# Designing a minibinder for a mycobacterial Rieske domain protein

The target is a Rieske domain-containing protein from Mycobacteriaceae.

Target sequence: MTGAGPTGPWIEDCVVERISFRDGLVLSLDGYNELVISVPIRLHLPPTGRHAAETVVIDPRAAAPVQRALFDFAGTRCTGFFFDDDGELRLELATGHRIDVSPGPAPAWELYCKYHGYAACLRRGRVRVVRHDFDEDPADPAGPETPGAGPGG

Starting binder: NKFKEWFKKLERIEKEFPAEDREDGEEFFRDVRANLEFAEKNGDNEKLFLAYKRASRFSLELIDDDEDGDNEPESPPESLLADFIRFLFRYRR

Modelled complex:
Amino acid sequence: MTGAGPTGPWIEDCVVERISFRDGLVLSLDGYNELVISVPIRLHLPPTGRHAAETVVIDPRAAAPVQRALFDFAGTRCTGFFFDDDGELRLELATGHRIDVSPGPAPAWELYCKYHGYAACLRRGRVRVVRHDFDEDPADPAGPETPGAGPGG
Amino acid sequence: NKFKEWFKKLERIEKEFPAEDREDGEEFFRDVRANLEFAEKNGDNEKLFLAYKRASRFSLELIDDDEDGDNEPESPPESLLADFIRFLFRYRR
């Protein structure tokens, strides 16, 4: 269990605010977060009443009609998000869709989270992670004291 | 004042940036300074995020350019840049 940030889910529970295609797929998420994917993704479509689940490959750097399916994710919430030391990345959406990204020879993805840090899968699956550590900046020690007296304790 | 501290850190990074790399750095300094100035004048948190994103991406580009994983000492701009990014993320408005 060497996932990317076991103490924090990065963009889990964030809402996708905007989807753009600029030198890759750009997901702009609320809370000052951005995910950029520069290699083909595997998009897992949930089953519908008449169709079984399926997986399609979308290359965010190539203009194609299949990219239109990704714009439907604007306004949806991320229900799961993970990446590992090998550069594999997974994003799950409230609609039941899932995006999987695998490393390769070229840089695969970049993640910018103002309040959590930044990370990337660089060339040849080389992963860099910078977490912003809040442990050295605790809450104000003079916060309002709650009466701590229990019964006759 | 957070903005004064950030501008001071940017000036130090720019001053210590290697001369042979200054073309690469000029766009970075211009972009980040403009975003911070706009944020200071207008209280614009999106411009703060743009400055944060730009600095983080520049940091990643410096690492990616070191393809061979050489044993060169970490340059002063890289360590100062990391420190600058650390101060940017702590602003919580």

Every structure and every effect on binding described here comes from computation, not experiment.

## Helix 4 and the start of helix 3

What does p.Leu88His/p.Phe89Val do to the starting binder?

The pair is computed to be unfavorable, so the starting design remains the incumbent, the best so far. Binder Leu88 makes a backbone hydrogen bond to target Lys114, which histidine hardly reaches. Val89 keeps phenylalanine's contact with target His132 and adds Phe134, but binder Ile63 loses its backbone bond to target Arg126. The lost bonds may outweigh the new packing.

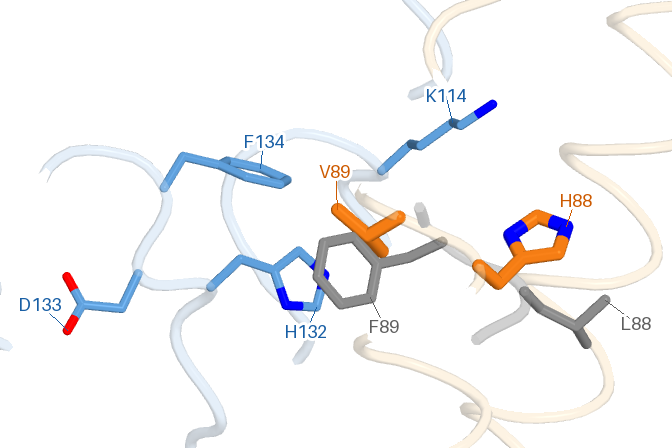
Binder mutations p.Leu88His/p.Phe89Val near target Lys114, His132 and Phe134, with old side chains gray, new ones orange and target residues blue. The close-ups each come from a single predicted structure, whose polar contacts are dashed; the text follows the consensus of the predictions, so the two can differ.

How does p.Asn45Leu/p.Ile85Met/p.Tyr91Trp fare?

This trial is computed to be unfavorable. Leu45 rests on target Tyr32 as asparagine does, but Met85 gives up isoleucine's packing on target Tyr118, and Trp91 touches target Lys114 without the former backbone bond. The binder shifts, gaining a salt bridge from its Asp64 to target Arg126 while losing other contacts. No single mutation can be blamed.

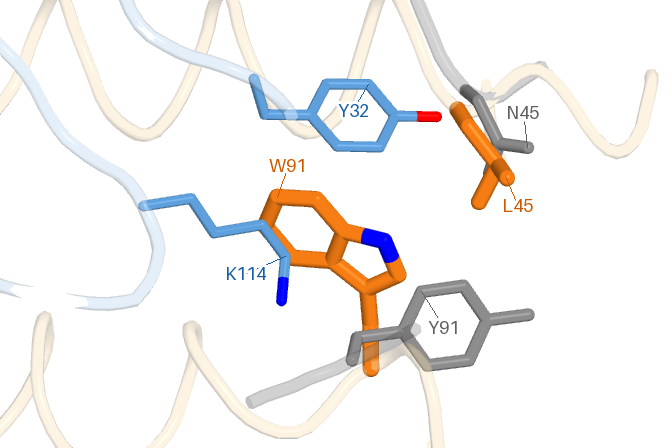
Mutations p.Asn45Leu/p.Tyr91Trp beside target Tyr32 and Lys114, with the old binder overlaid on the new pose.

What comes of p.Asn45Tyr/p.Asp66Ser?

The computed effect is unfavorable. Despite its aromatic ring, Tyr45 only grazes target Tyr32, where asparagine packs. Binder position 66 stays marginal to target Arg126. The pose moves and binder Arg92 leaves target Tyr115, so the cost may extend beyond the mutated sites.

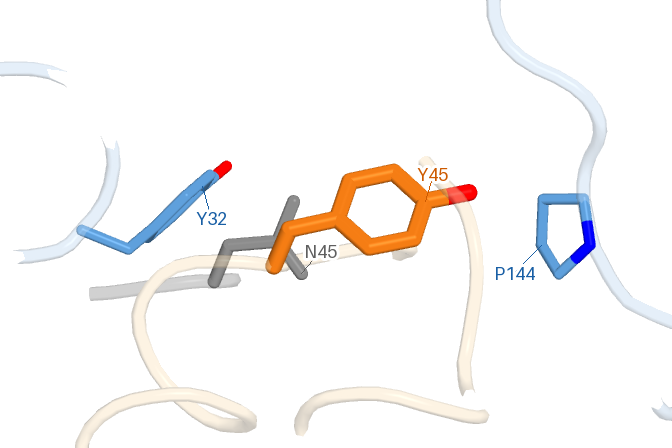
Mutation p.Asn45Tyr with target Tyr32 and Pro144.

What happens with p.Phe89Asp alone?

It is computed to be unfavorable. Binder residue 89 trades target His132 for Phe134, and in the shifted pose binder Leu60 loses target Tyr112. A carboxylate, costly to strip of water, may be a poor match for these rings.

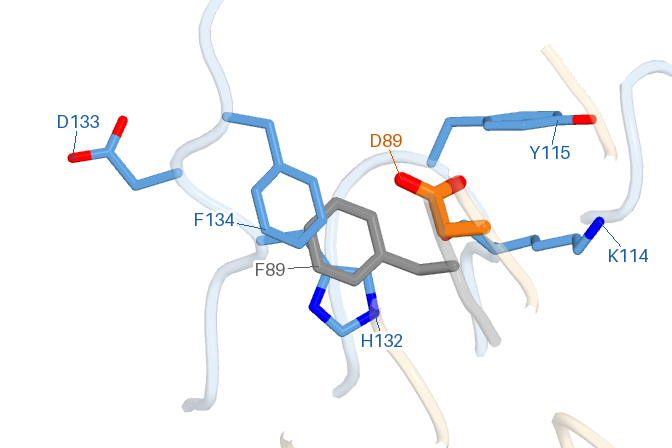
Mutation p.Phe89Asp near target Lys114, His132 and Phe134.

## Helix 3 and its surroundings

How does the binder respond to p.Phe49Gln?

The mutation is computed to be strongly unfavorable. The binder's phenylalanine lies across target Tyr32, Asn33, Glu34 and Lys114, and with glutamine no reliable pose emerges. A flexible polar side chain probably cannot replace that broad, flat surface.

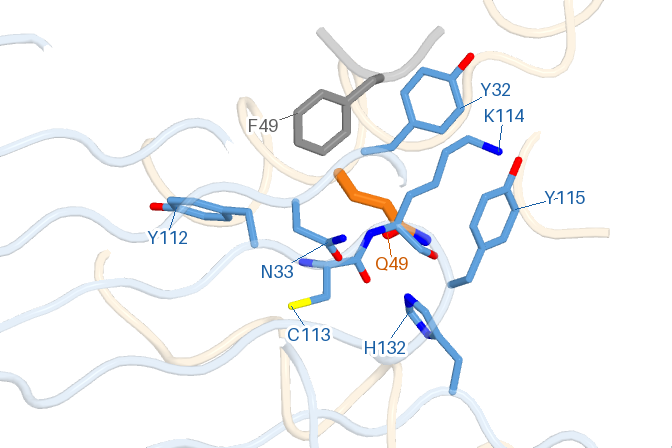
Mutation p.Phe49Gln, overlaid on the earlier pose near target Tyr32, Asn33 and Lys114.

What follows from p.Asp24Glu/p.Leu50Glu/p.Asp68Glu?

Computed to be favorable, this variant becomes the incumbent. None of these binder positions touches the target consistently, before or after. The pose shifts, but the contacts do not explain the gain.

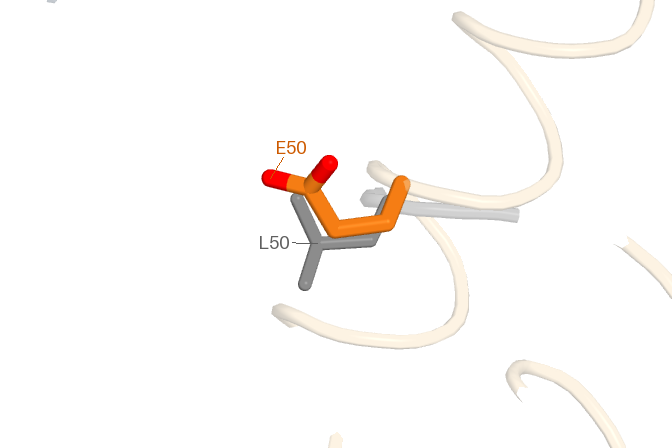
Mutation p.Leu50Glu, with no target residue near enough to draw.

Where does p.Lys53Glu/p.Phe89His lead?

It leads to a computed result that is sharply unfavorable, with no dependable pose. In the incumbent, Lys53 packs on target Tyr112 and forms a salt bridge with Glu34, while binder Phe89 meets target His132 and Phe134. Glutamate would put like charges together, a plausible cause, though the histidine may contribute.

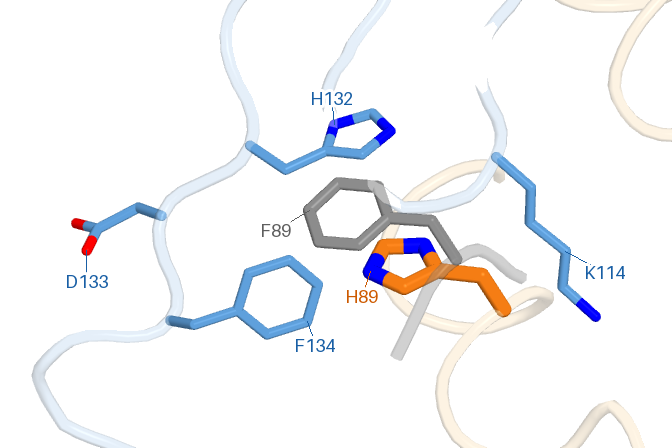
Mutation p.Phe89His, overlaid on the earlier pose near target His132 and Phe134.

What is the effect of p.Ser56Ala/p.Arg93Val?

The pair is computed to be favorable and is carried forward. Binder Ala56 sits against target Tyr112 and Tyr118 just as serine does, and binder position 93 makes no lasting contact in either form. Alanine favors helices and spares a hydroxyl from burial between rings, which could help, but its effect is not isolated.

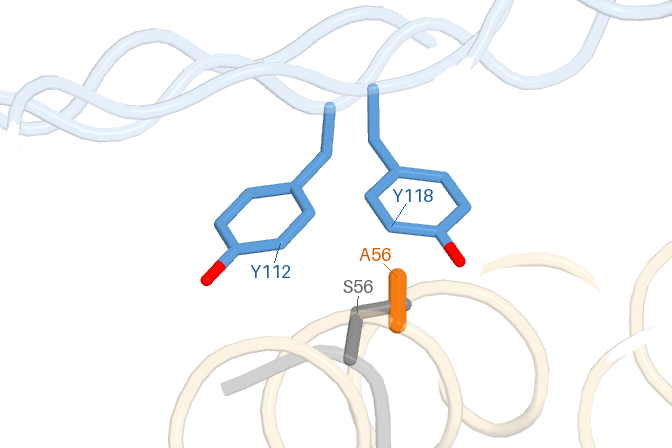
Mutation p.Ser56Ala against target Tyr112 and Tyr118.

## Where helices 3 and 4 meet the target

How does p.Tyr52Pro/p.Phe89Leu compare with the incumbent?

The comparison is computed to be unfavorable. Binder Tyr52 hydrogen-bonds to target His132 and the backbones of Cys113 and Gly117, and packs on Lys114. Proline keeps none of this and may distort the helix. The binder resettles, with Leu89 reaching target Tyr112, Gly117 and Tyr118, while binder positions 45, 46 and 49 leave target Tyr32. New contacts elsewhere apparently do not compensate.

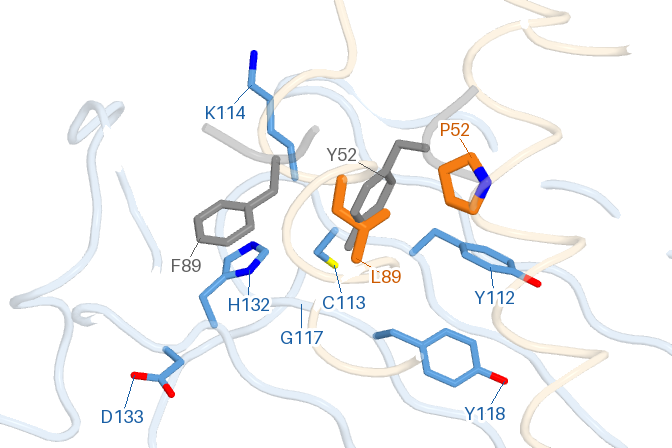
Mutations p.Tyr52Pro/p.Phe89Leu near target Tyr112, Cys113, Gly117, Tyr118 and His132.

What about p.Phe49Trp/p.Ser59Asn/p.Phe87Leu?

The trial is computed to be roughly neutral, and the incumbent stays. Trp49 covers the same target residues as phenylalanine, suggesting that another large ring fits. Asn59 retains serine's hydrogen bond to target Tyr118 without the packing, and binder position 87 stays off the interface. Binder Asn45 and Glu46 lose target Tyr32.

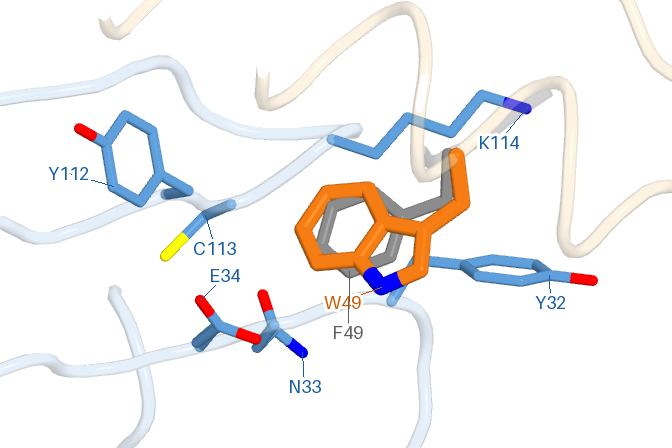
Mutation p.Phe49Trp beside target Tyr32, Asn33, Glu34, Tyr112 and Lys114.

What does p.Phe89Ala do by itself?

This mutation is computed to be favorable, giving a new incumbent. Alanine still touches target His132 and Phe134, and a backbone hydrogen bond to target Lys114 replaces the ring's packing there. Binder Leu88 regains its own backbone bond to that lysine, and binder Leu48 now packs against it. A small, uncharged side chain seems to let helix 4 settle closer, as neither bulky phenylalanine nor charged aspartate does.

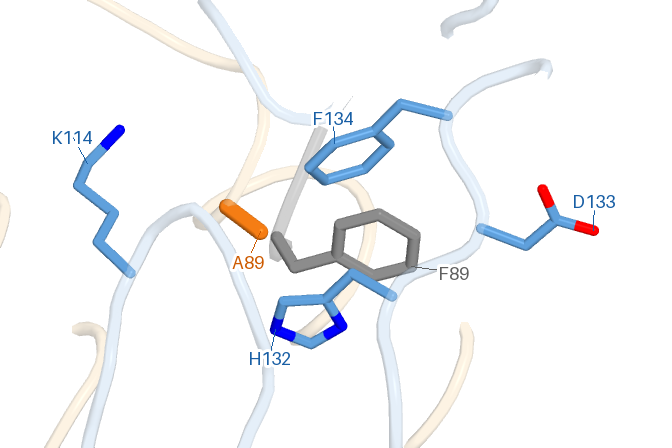
Mutation p.Phe89Ala near target Lys114, His132 and Phe134.

How does p.Phe29Ala/p.Asn45Pro/p.Arg57His turn out?

Together these mutations are computed to be favorable, and all are kept. Binder His57 replaces arginine's salt bridge to target Glu110 with hydrogen bonds to Glu110 and Tyr112, still packing on the latter. Pro45 keeps the contact with target Tyr32 and sits early in its helix, where proline is often tolerated. Binder position 29 stays clear of the target, and binder Arg92 loses a hydrogen bond to target Tyr115. Histidine's bonding may help, but the credit cannot be divided.

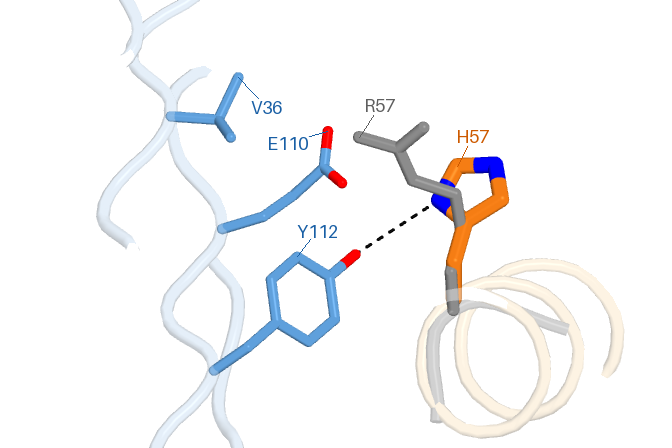
Mutation p.Arg57His with target Glu110 and Tyr112.

## The contacts around target Tyr32, Lys114 and Phe134

What results from p.Phe49Tyr/p.Arg86Lys/p.Ala89Phe?

The combination is computed to be unfavorable. Tyr49 adds hydrogen bonds to the target backbone at Asn33, Glu34 and Tyr112. However, Lys86 loses arginine's bond to the backbone of target Asp133 and its packing on Phe134. With Phe89 restored, binder positions 88 and 89 lose their backbone bonds to target Lys114. These losses could mask any benefit from the tyrosine.

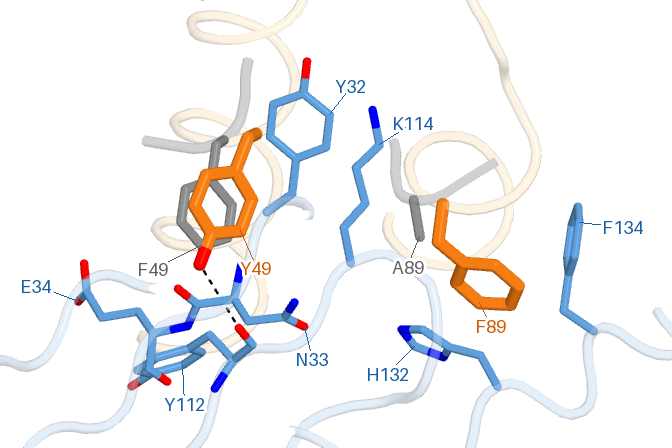
Mutations p.Phe49Tyr/p.Ala89Phe near target Asn33, Glu34, Tyr112, Lys114, His132 and Phe134.

How does the design take p.Glu67Lys/p.Leu88His/p.Arg90Ala?

The computed outcome is highly unfavorable, and the binder cannot be placed with confidence. In the incumbent, Glu67 just brushes target Arg123 and Arg126, Leu88 bonds through its backbone to target Lys114, and Arg90 leans on target Phe134. Lysine could repel the arginines, and alanine offers less packing surface. His88 also appears in an earlier unfavorable trial, but never alone.

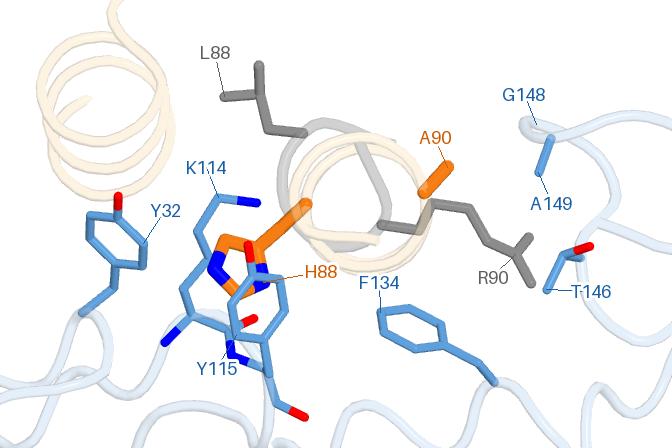
Mutations p.Leu88His/p.Arg90Ala, overlaid on the earlier pose near target Lys114, Tyr115 and Phe134.

What does p.Pro45Val/p.Arg86Glu bring?

Its effect is computed to be unfavorable. Val45 packs on target Tyr32 as proline does. Glu86 hydrogen-bonds to target His132 but gives up arginine's contacts with Asp133 and Phe134. Lys86 loses those too, hinting that arginine's long reach and flat, hydrogen-donating tip suit this spot.

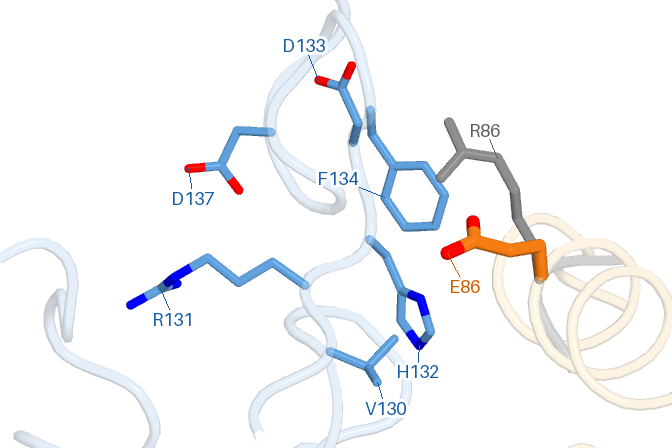
Mutation p.Arg86Glu near target His132, Asp133 and Phe134.

## What this target wants

The best design carries p.Asp24Glu/p.Phe29Ala/p.Asn45Pro/p.Leu50Glu/p.Ser56Ala/p.Arg57His/p.Asp68Glu/p.Phe89Ala/p.Arg93Val. It is computed to be far more favorable than the start, with a confidently predicted interface.

Final binder: NKFKEWFKKLERIEKEFPAEDREEGEEFARDVRANLEFAEKNGDPEKLFEAYKRAAHFSLELIDDDEEGDNEPESPPESLLADFIRFLARYRV

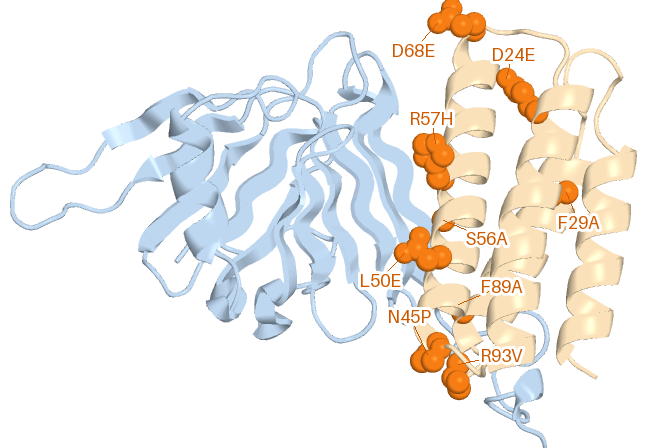
The final complex, with the target pale blue, the binder pale orange and side chains that differ from the start as orange spheres.

On binder helix 3, the predictions favor a large aromatic ring at 49, tyrosine at 52 for its hydrogen bonds, and a positive charge at 53 facing target Glu34. The best design also has proline at 45 against target Tyr32, a small residue at 56 against target Tyr112 and Tyr118, and histidine at 57 bonding to target Glu110. Binder Leu60 adds nonpolar packing and binder Asp64 pairs with target Arg123, though neither is varied here.

On binder helix 4, the predictions favor alanine at 89, with backbone bonds from positions 88, 89 and 91 to target Lys114. Less directly, they support keeping Ile85 on target Tyr118 and Arg86 and Arg90 on target Phe134.

They argue against glutamine at binder position 49 and aspartate or phenylalanine at 89. On evidence from combined mutations only, they also discourage proline at 52, glutamate at 53 and histidine at 88.